Edits to an antibody Fv against a Clostridium heavy-metal-associated domain

Target, a heavy-metal-associated domain protein from Clostridium: MKTKITVNGMSCMHCVNHVKECLSEFENVKSVEVDLDSKTAIVESEDKLDQDKVKTALDDYGYEAVAFEEI

Starting Fv: VH: QVQLVESGGGVVQPGRSLRLSCAASGFTFSKYFMHWVRQAPGKGLEWVAVILRYGSKRYYTDSVKGRFTISRDNSKNTLYLQMNTLRAEDTAVYYCARGDLIKGDGYSIYFDVWGKGTTVTVSS VL: DIQMTQSPSSLSASVGDRVTITCRASQSDIGSLNWYQQKPGKAPKLLIYAASSLHSGVPSRFSGSGSGTDFTLTISSLQPEDFATYYCQQATISSTTFGGGTKVEIK

Predicted complex (target, then binder):
Amino acid sequence: MKTKITVNGMSCMHCVNHVKECLSEFENVKSVEVDLDSKTAIVESEDKLDQDKVKTALDDYGYEAVAFEEI
Amino acid sequence: QVQLVESGGGVVQPGRSLRLSCAASGFTFSKYFMHWVRQAPGKGLEWVAVILRYGSKRYYTDSVKGRFTISRDNSKNTLYLQMNTLRAEDTAVYYCARGDLIKGDGYSIYFDVWGKGTTVTVSS
Amino acid sequence: DIQMTQSPSSLSASVGDRVTITCRASQSDIGSLNWYQQKPGKAPKLLIYAASSLHSGVPSRFSGSGSGTDFTLTISSLQPEDFATYYCQQATISSTTFGGGTKVEIK
């Protein structure tokens, strides 16, 4: 299944790389694509993401997940 | 008033352990990255470690990897450094420092608040 | 690892002198380039961040410049309280390196 996450706080490709690394560490995640211009990550996973754990992992860096949208 | 206060320094033999503490006050501790920086007698500043806001990510300078563990307790507004297998070259003043992101930048930081330091001496 | 080469390692100057300290990074794309002042027995104090932004409360005689790999701290008219050691720093969320320091002494 695919989830689109809107992420505030990304300002450059280094931030994109942090978000990609962070989300890829979840065991149920198959792939992560991050777009700096739209401030979004598209996550392909086996199961539904644990939104609270994702928010916490991103907030560790100072990034804010503000929306989750199944697509 | 924003303040950082280190404690737990002392004189120890090589191979022993120490745990440093850094008490934070006057700001929302959990919104900041926290760092340890050390300075050997008569030498320059050396960054030691960072812990992110909730501690899921921690990074170390190479010379301390596997020996030092940075941690934090956000409910107590306290930063820690567990120093195991201490060596003579770990002798230094240890500062805790608050790291903050540059406004509008999710990557670049500066250290705007420093403690006064605590002294660690490792000698036979 | 990013290396920060700071020069000179020390200098002697008189009150009123213009002082220039340089810092070279081993690569570009280093995060923030910051400058700190440290007096003997004291903790470092932030002067400048992002190469040229003056931290709150820092006198306007301090300025920073540079981009890429080459950076400069300038004190336009040295004051008695400016005799100290100055450090540059590159800093990102996960990695930081200080320069070796520049000691500014009374001539």

The site has two patches. At the helix ending in Asp59, Asp60 and Tyr61, CDR-H2 (including VH 52 to 59) holds Asp60 with backbone hydrogen bonds, while VH Phe33 of CDR-H1 rests on Tyr61. CDR-H3 and the VL loops meet the other patch, around Ser11, Cys12, His14, His18 and Tyr63. Binder residues are marked VH or VL and numbered sequentially along each chain; unmarked residues are the target's.

All structures and effects on binding here are computed from a predicted interface, and none is measured. Each variant is compared with the working design, the best so far.

1. VH Leu52 to Glu with VH Tyr107 to Asn is predicted to be strongly deleterious. The leucine lies against Asp60 and Tyr61, and the CDR-H3 tyrosine covers Cys12, His14 and His18. The variant has no reliable pose, but lost packing and a new negative charge beside Asp60 are plausible causes.

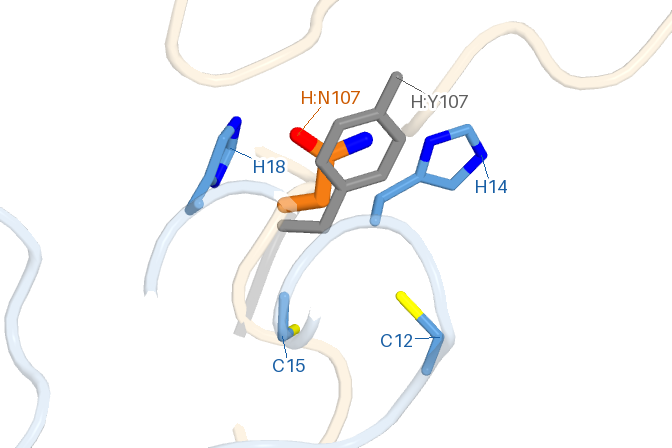
VH Tyr107 to Asn, laid onto the earlier pose, with the old side chain gray, the new one orange and target Cys12, His14, Cys15 and His18 blue. Throughout, dashed lines are the polar contacts of just the one model drawn; the text counts only contacts that most of the models share.

2. VH Lys57 to His with VL Ser94 to Asp scores above the starting design, and both edits are kept. Histidine trades a salt bridge to Glu25 for hydrogen bonds to Glu25 and Asp60. In CDR-L3, aspartate bonds to His18, where serine had no stable contact. VH Tyr59 also gains a hydrogen bond to Tyr61. Either edit could explain the gain.

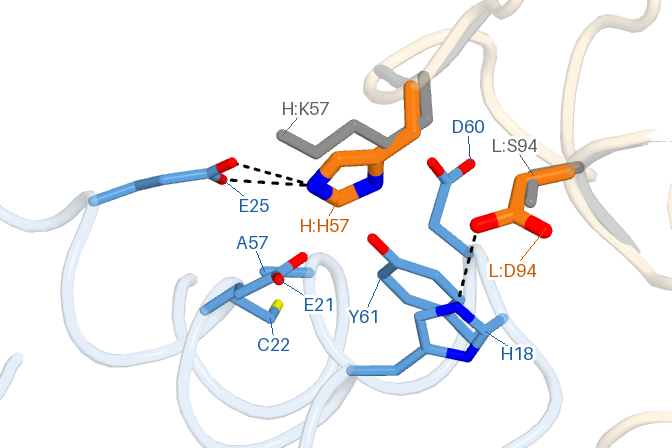
VH Lys57 to His and VL Ser94 to Asp, with His18, Glu25, Asp60 and Tyr61.

3. VH Phe33 to Tyr, VH Tyr54 to Phe, VH Gly55 to Glu and VL Ile93 to Ala are together strongly disfavored. No dependable complex emerges. The edits remove a hydroxyl that bonds to Asp59, alter the side chains against Tyr61 and His18, and put an acid in the turn holding Asp60; any of these might hurt.

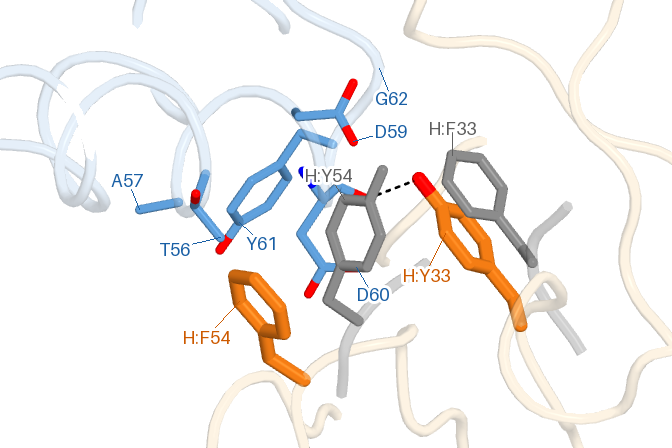
VH Tyr54 to Phe and VH Phe33 to Tyr, with Asp59, Asp60 and Tyr61.

4. VH Ser56 to Ile, VH Gly106 to Ser, VH Tyr107 to Arg and VL Thr92 to Trp are predicted to be beneficial as a set, and all carry forward. Isoleucine extends the packing from Asp60 to Thr56 and Ala57. In CDR-H3, serine adds hydrogen bonds to Ser11 and the Gly9 backbone, while arginine leaves the tyrosine's partners for Cys15 and Tyr63. Tryptophan brings CDR-L3 against His14, which threonine did not steadily reach. Broader coverage of both patches may be the reason.

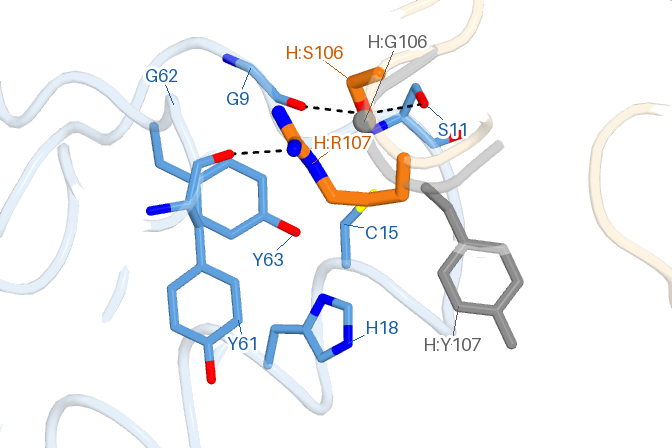
VH Tyr107 to Arg and VH Gly106 to Ser, with Gly9, Ser11, Cys15 and Tyr63.

5. VH Leu52 to Tyr with VH Tyr54 to His scores far below the working design. Both positions keep their contacts, but VH Arg53, between them, loses its main-chain hydrogen bond to the Asp60 backbone. The bulkier ring at VH 52 may displace the loop, though the contacts say little about so large a drop.

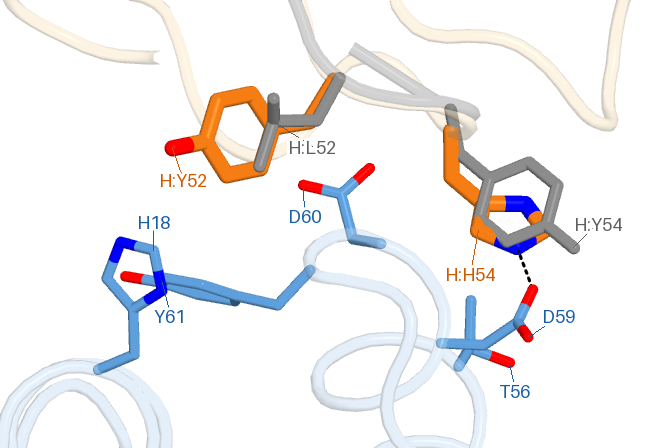
VH Tyr54 to His and VH Leu52 to Tyr, with Thr56, Asp59, Asp60 and Tyr61.

6. VH Gly104 to Glu with VH Arg107 to Val, both in CDR-H3, is favored by the calculation and becomes the working design. Where arginine lay on Cys15 and Tyr63, valine nestles among Cys12, His14, Cys15 and His18, and the VH Ser106 backbone bonds to Tyr63. Glutamate only grazes Ser11. A compact side chain may suit this patch, although the edits are not separated.

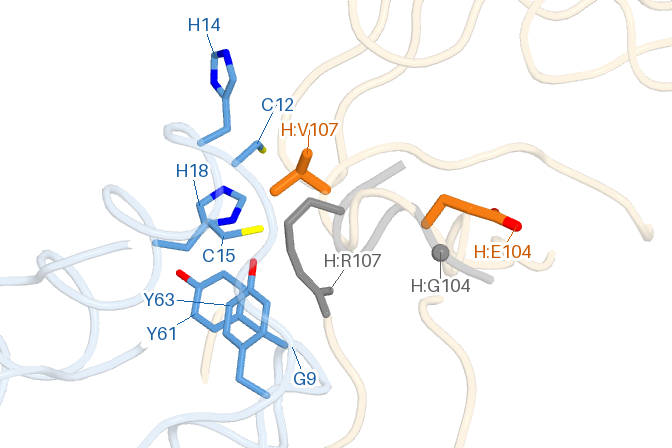
VH Arg107 to Val and VH Gly104 to Glu, with Cys12, His14, Cys15 and His18.

7. VH Tyr59 to His with VH Ser106 to Phe is predicted to be deleterious. The shorter histidine loses the hydrogen bond to Tyr61. Phenylalanine leans on Gly9, but the position gives up its bonds to Gly9 and Tyr63. The added packing apparently fails to repay these polar contacts.

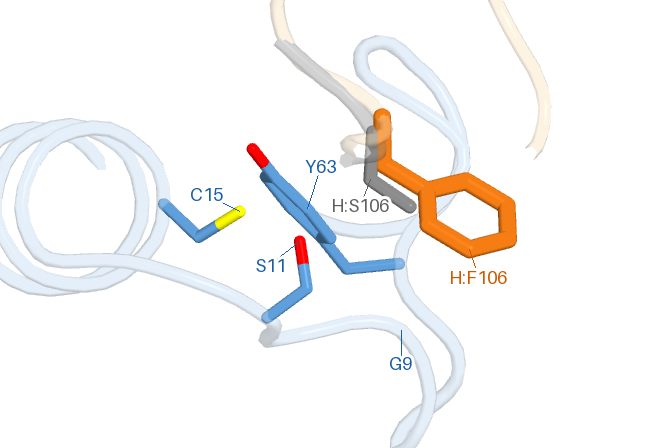
VH Ser106 to Phe, with Gly9, Ser11, Cys15 and Tyr63.

8. With VH Phe33 to Arg, VH Tyr54 to Ser, VH Leu101 to Phe and VL Asp94 to Gln, the variant scores below the working design. Arginine bonds to the Asp60 and Tyr61 backbones, serine to Asp60 and glutamine to His18, while the CDR-H3 phenylalanine finds no lasting partner. However, ring packing on Tyr61, Thr56, Asp59 and Asp60 goes, as do backbone bonds from VH Arg53 and VH Gly55 to Asp60. Those losses seem to outweigh the new bonds.

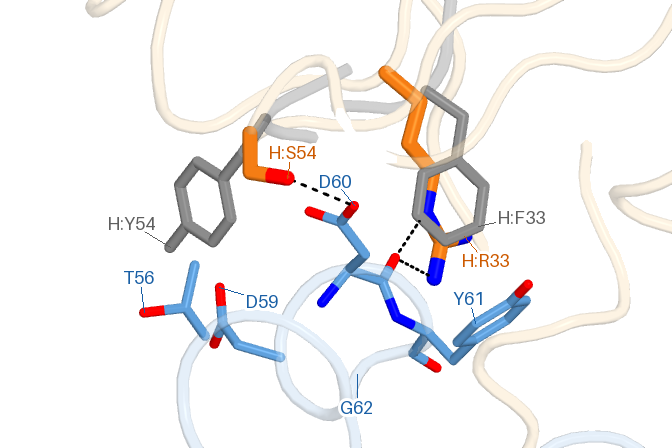
VH Tyr54 to Ser and VH Phe33 to Arg, with Thr56, Asp59, Asp60 and Tyr61.

9. VH Tyr54 to Phe with VH Tyr59 to His is disfavored. Phenylalanine stays on Asp59 and Asp60 but loses the Asp59 hydrogen bond and the Thr56 contact, and histidine again hardly reaches Tyr61. At least one tyrosine hydroxyl probably matters.

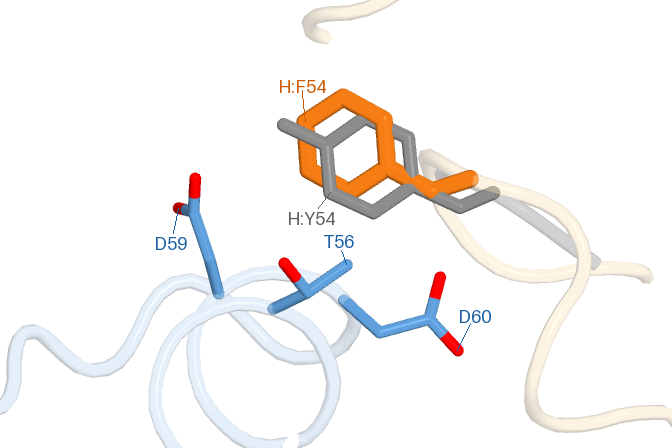
VH Tyr54 to Phe, with Thr56, Asp59 and Asp60.

10. VH Ile56 to Tyr, alone, is predicted to be deleterious. Tyrosine touches Thr56, Ala57 and Asp60 just as isoleucine does, so the contacts do not explain the result. A branched aliphatic group may simply fit this helix face better.

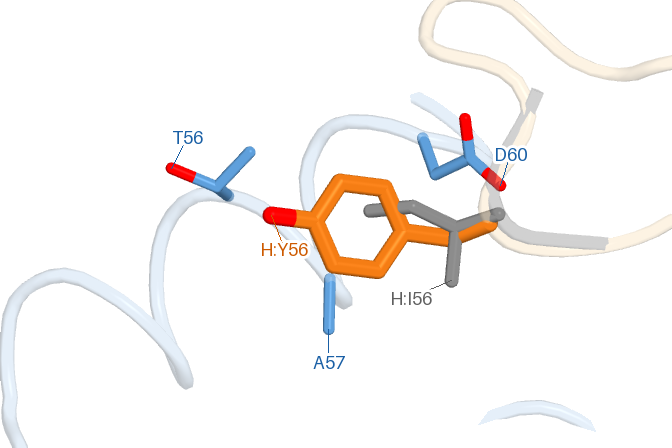
VH Ile56 to Tyr, with Thr56, Ala57 and Asp60.

11. VH Leu52 to Tyr, VH Arg53 to Lys, VH Tyr54 to Arg and VL Ile93 to Ala together score far below the working design. Lysine loses the Asp59 salt bridge and the packing on Asp60, and alanine drops contact with His18. The new arginine pairs with Asp59 instead and the new tyrosine reaches His18, but VH Ser106 loses its bonds to Gly9 and Tyr63. Keeping a charge partner for Asp59 appears insufficient.

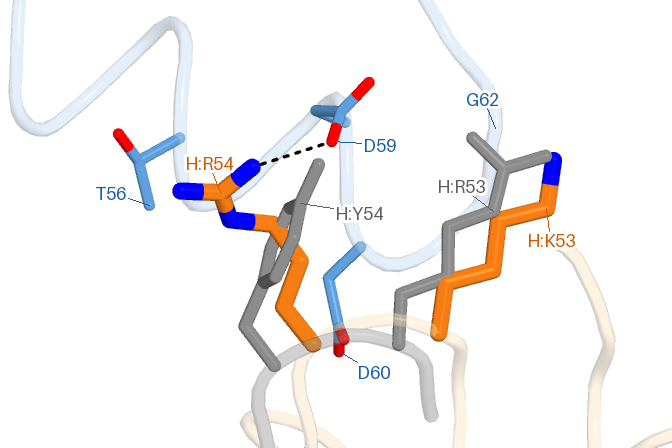
VH Tyr54 to Arg and VH Arg53 to Lys, with Thr56, Asp59 and Asp60.

12. VH Arg53 to Asn, VH His57 to Ile, VH Ser106 to Ala and, in CDR-L1, VL Asp29 to Tyr are strongly disfavored in combination. The variant cannot be placed with confidence. The replaced side chains made polar contacts with Asp59, Glu25, Asp60, Gly9 and His14, so both patches probably suffer.

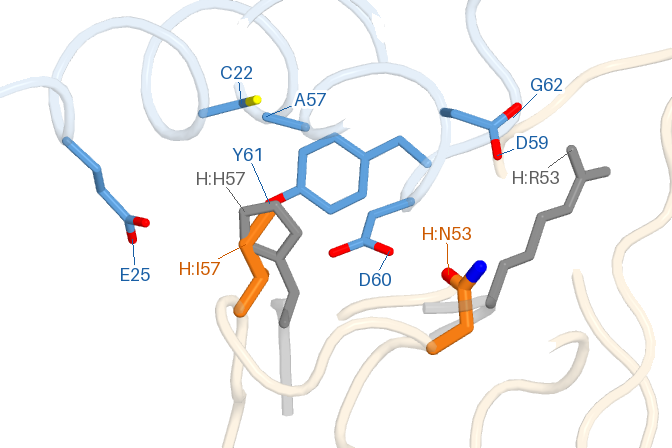
VH His57 to Ile and VH Arg53 to Asn, with Glu25, Asp59, Asp60 and Tyr61.

13. VH Val107 to Asp, alone, is predicted to be beneficial and is kept. Aspartate stays against Cys15 and exchanges valine's other packing for hydrogen bonds to His14, His18 and Tyr63. These side chains can all donate to a carboxylate, which likely explains the gain, even though VL Asp29 lets go of His14.

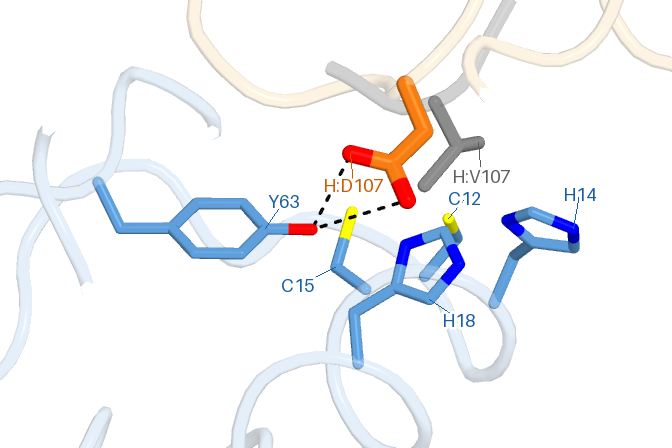
VH Val107 to Asp, with His14, Cys15, His18 and Tyr63.

14. For VH Ile56 to Ser, VH His57 to Lys, VH Ser106 to Arg and VL Trp92 to Asn, the predicted effect is strongly deleterious. Lysine forms salt bridges with Glu21 and Glu25, arginine leaves Ser11 for Gly9, Gly62 and Tyr63, and asparagine still touches His14. Yet the isoleucine's packing disappears, along with bonds to Asp60 from VH 55 and VH 57. Salt bridges nearby seem a poor substitute for enclosing Asp60.

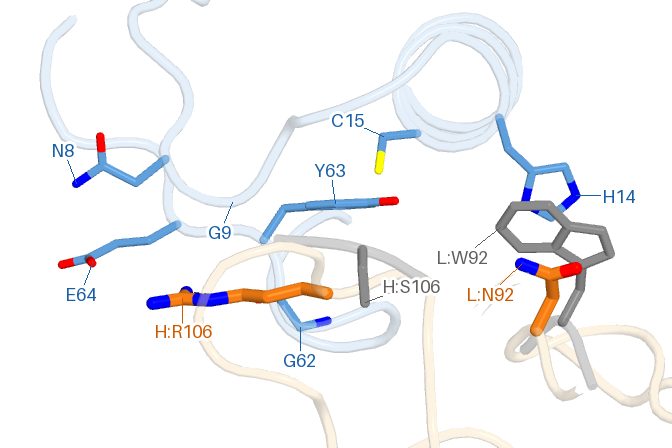
VH Ser106 to Arg and VL Trp92 to Asn, with Gly9, His14, Gly62 and Tyr63.

15. VH Ile56 to Ser with VL Trp92 to Asp scores far below the working design. Serine bonds to Asp60 but no longer covers Thr56 and Ala57, and VH Gly55 releases Asp60. The new aspartate bonds to His14 while VH Asp107 stops doing so. Lost nonpolar surface at either edited position is a likely cost.

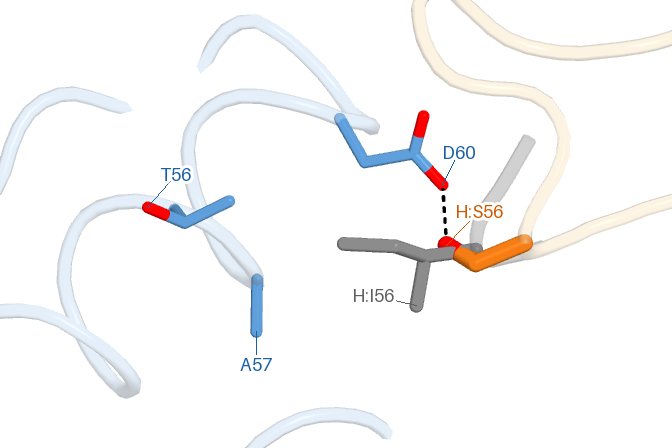
VH Ile56 to Ser, with Thr56, Ala57 and Asp60.

16. VL Asp94 to Ala is predicted to be neutral and is not adopted. The aspartate by now bonds to His14 and His18, whereas alanine only brushes His18. VL Asp29 returns to His14, perhaps compensating. The acid at VL 94 thus looks dispensable in this setting.

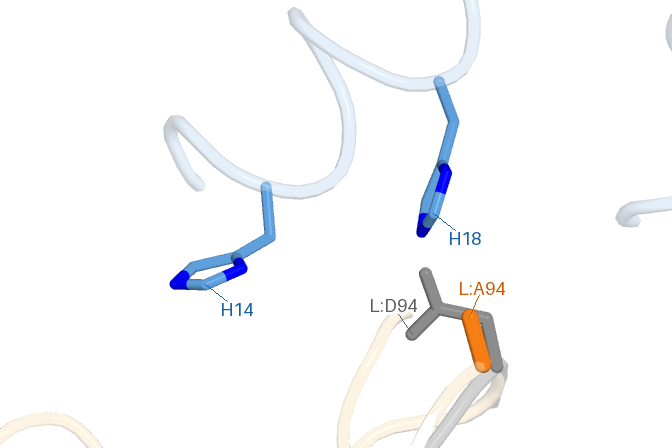
VL Asp94 to Ala, with His14 and His18.

17. VH His57 to Lys, VH Ser106 to Arg, VH Asp107 to Arg and VL Trp92 to Asn are jointly strongly disfavored. The pose is too uncertain to show new contacts. The carboxylate serving His14, His18 and Tyr63 and the indole against His14 are both gone, and adjacent arginines may crowd that patch.

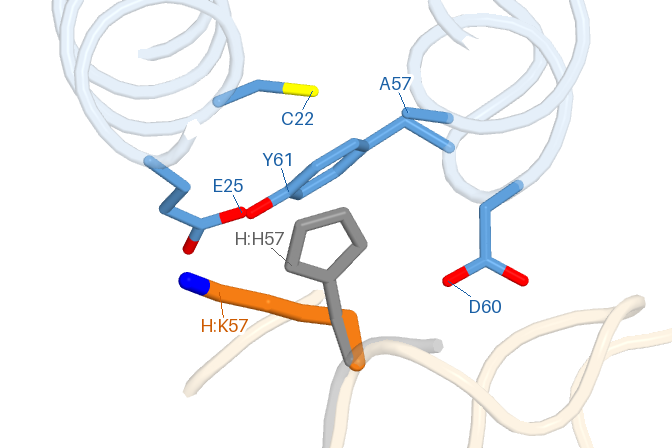
VH His57 to Lys, laid onto the earlier pose, with Glu25, Asp60 and Tyr61.

The best design is variant 13, which scores far above the start and has a confidently predicted interface. It carries VH Ile56, VH His57, VH Glu104, VH Ser106, VH Asp107, VL Trp92 and VL Asp94.

Final Fv: VH: QVQLVESGGGVVQPGRSLRLSCAASGFTFSKYFMHWVRQAPGKGLEWVAVILRYGIHRYYTDSVKGRFTISRDNSKNTLYLQMNTLRAEDTAVYYCARGDLIKEDSDSIYFDVWGKGTTVTVSS VL: DIQMTQSPSSLSASVGDRVTITCRASQSDIGSLNWYQQKPGKAPKLLIYAASSLHSGVPSRFSGSGSGTDFTLTISSLQPEDFATYYCQQAWIDSTTFGGGTKVEIK

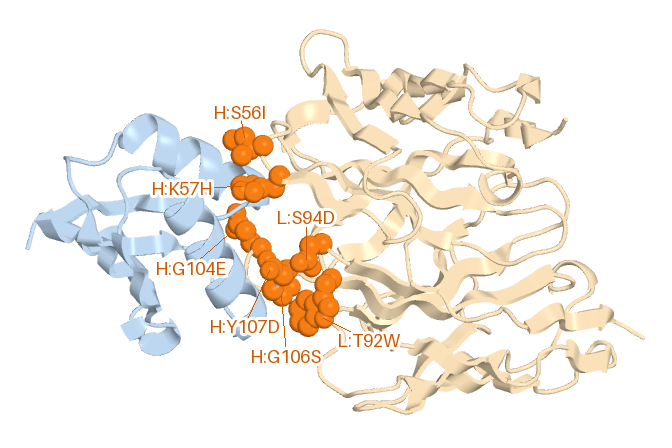
The final complex, with the target pale blue, the binder pale orange and side chains that differ from the start as orange spheres.

The predictions favor a CDR-H2 turn whose backbone encloses Asp60, with VH Arg53 and VH Tyr54 bonding to Asp59 and VH His57 linking Glu25 and Asp60. Around Tyr61 they favor nonpolar VH Phe33 and VH Leu52 and the hydroxyl of VH Tyr59. At the other patch they favor a small polar residue at VH 106 and a large aromatic at VL 92, against His14. All of these readings rest on combined edits.

Single edits give firmer guidance: branched, aliphatic isoleucine is preferred to tyrosine at VH 56, a short acid is preferred to valine at VH 107, and VL 94 tolerates alanine. The calculations argue against trading packing for isolated polar contacts, placing bulky residues at VH 106, or making changes that disturb the backbone bonds to Asp60.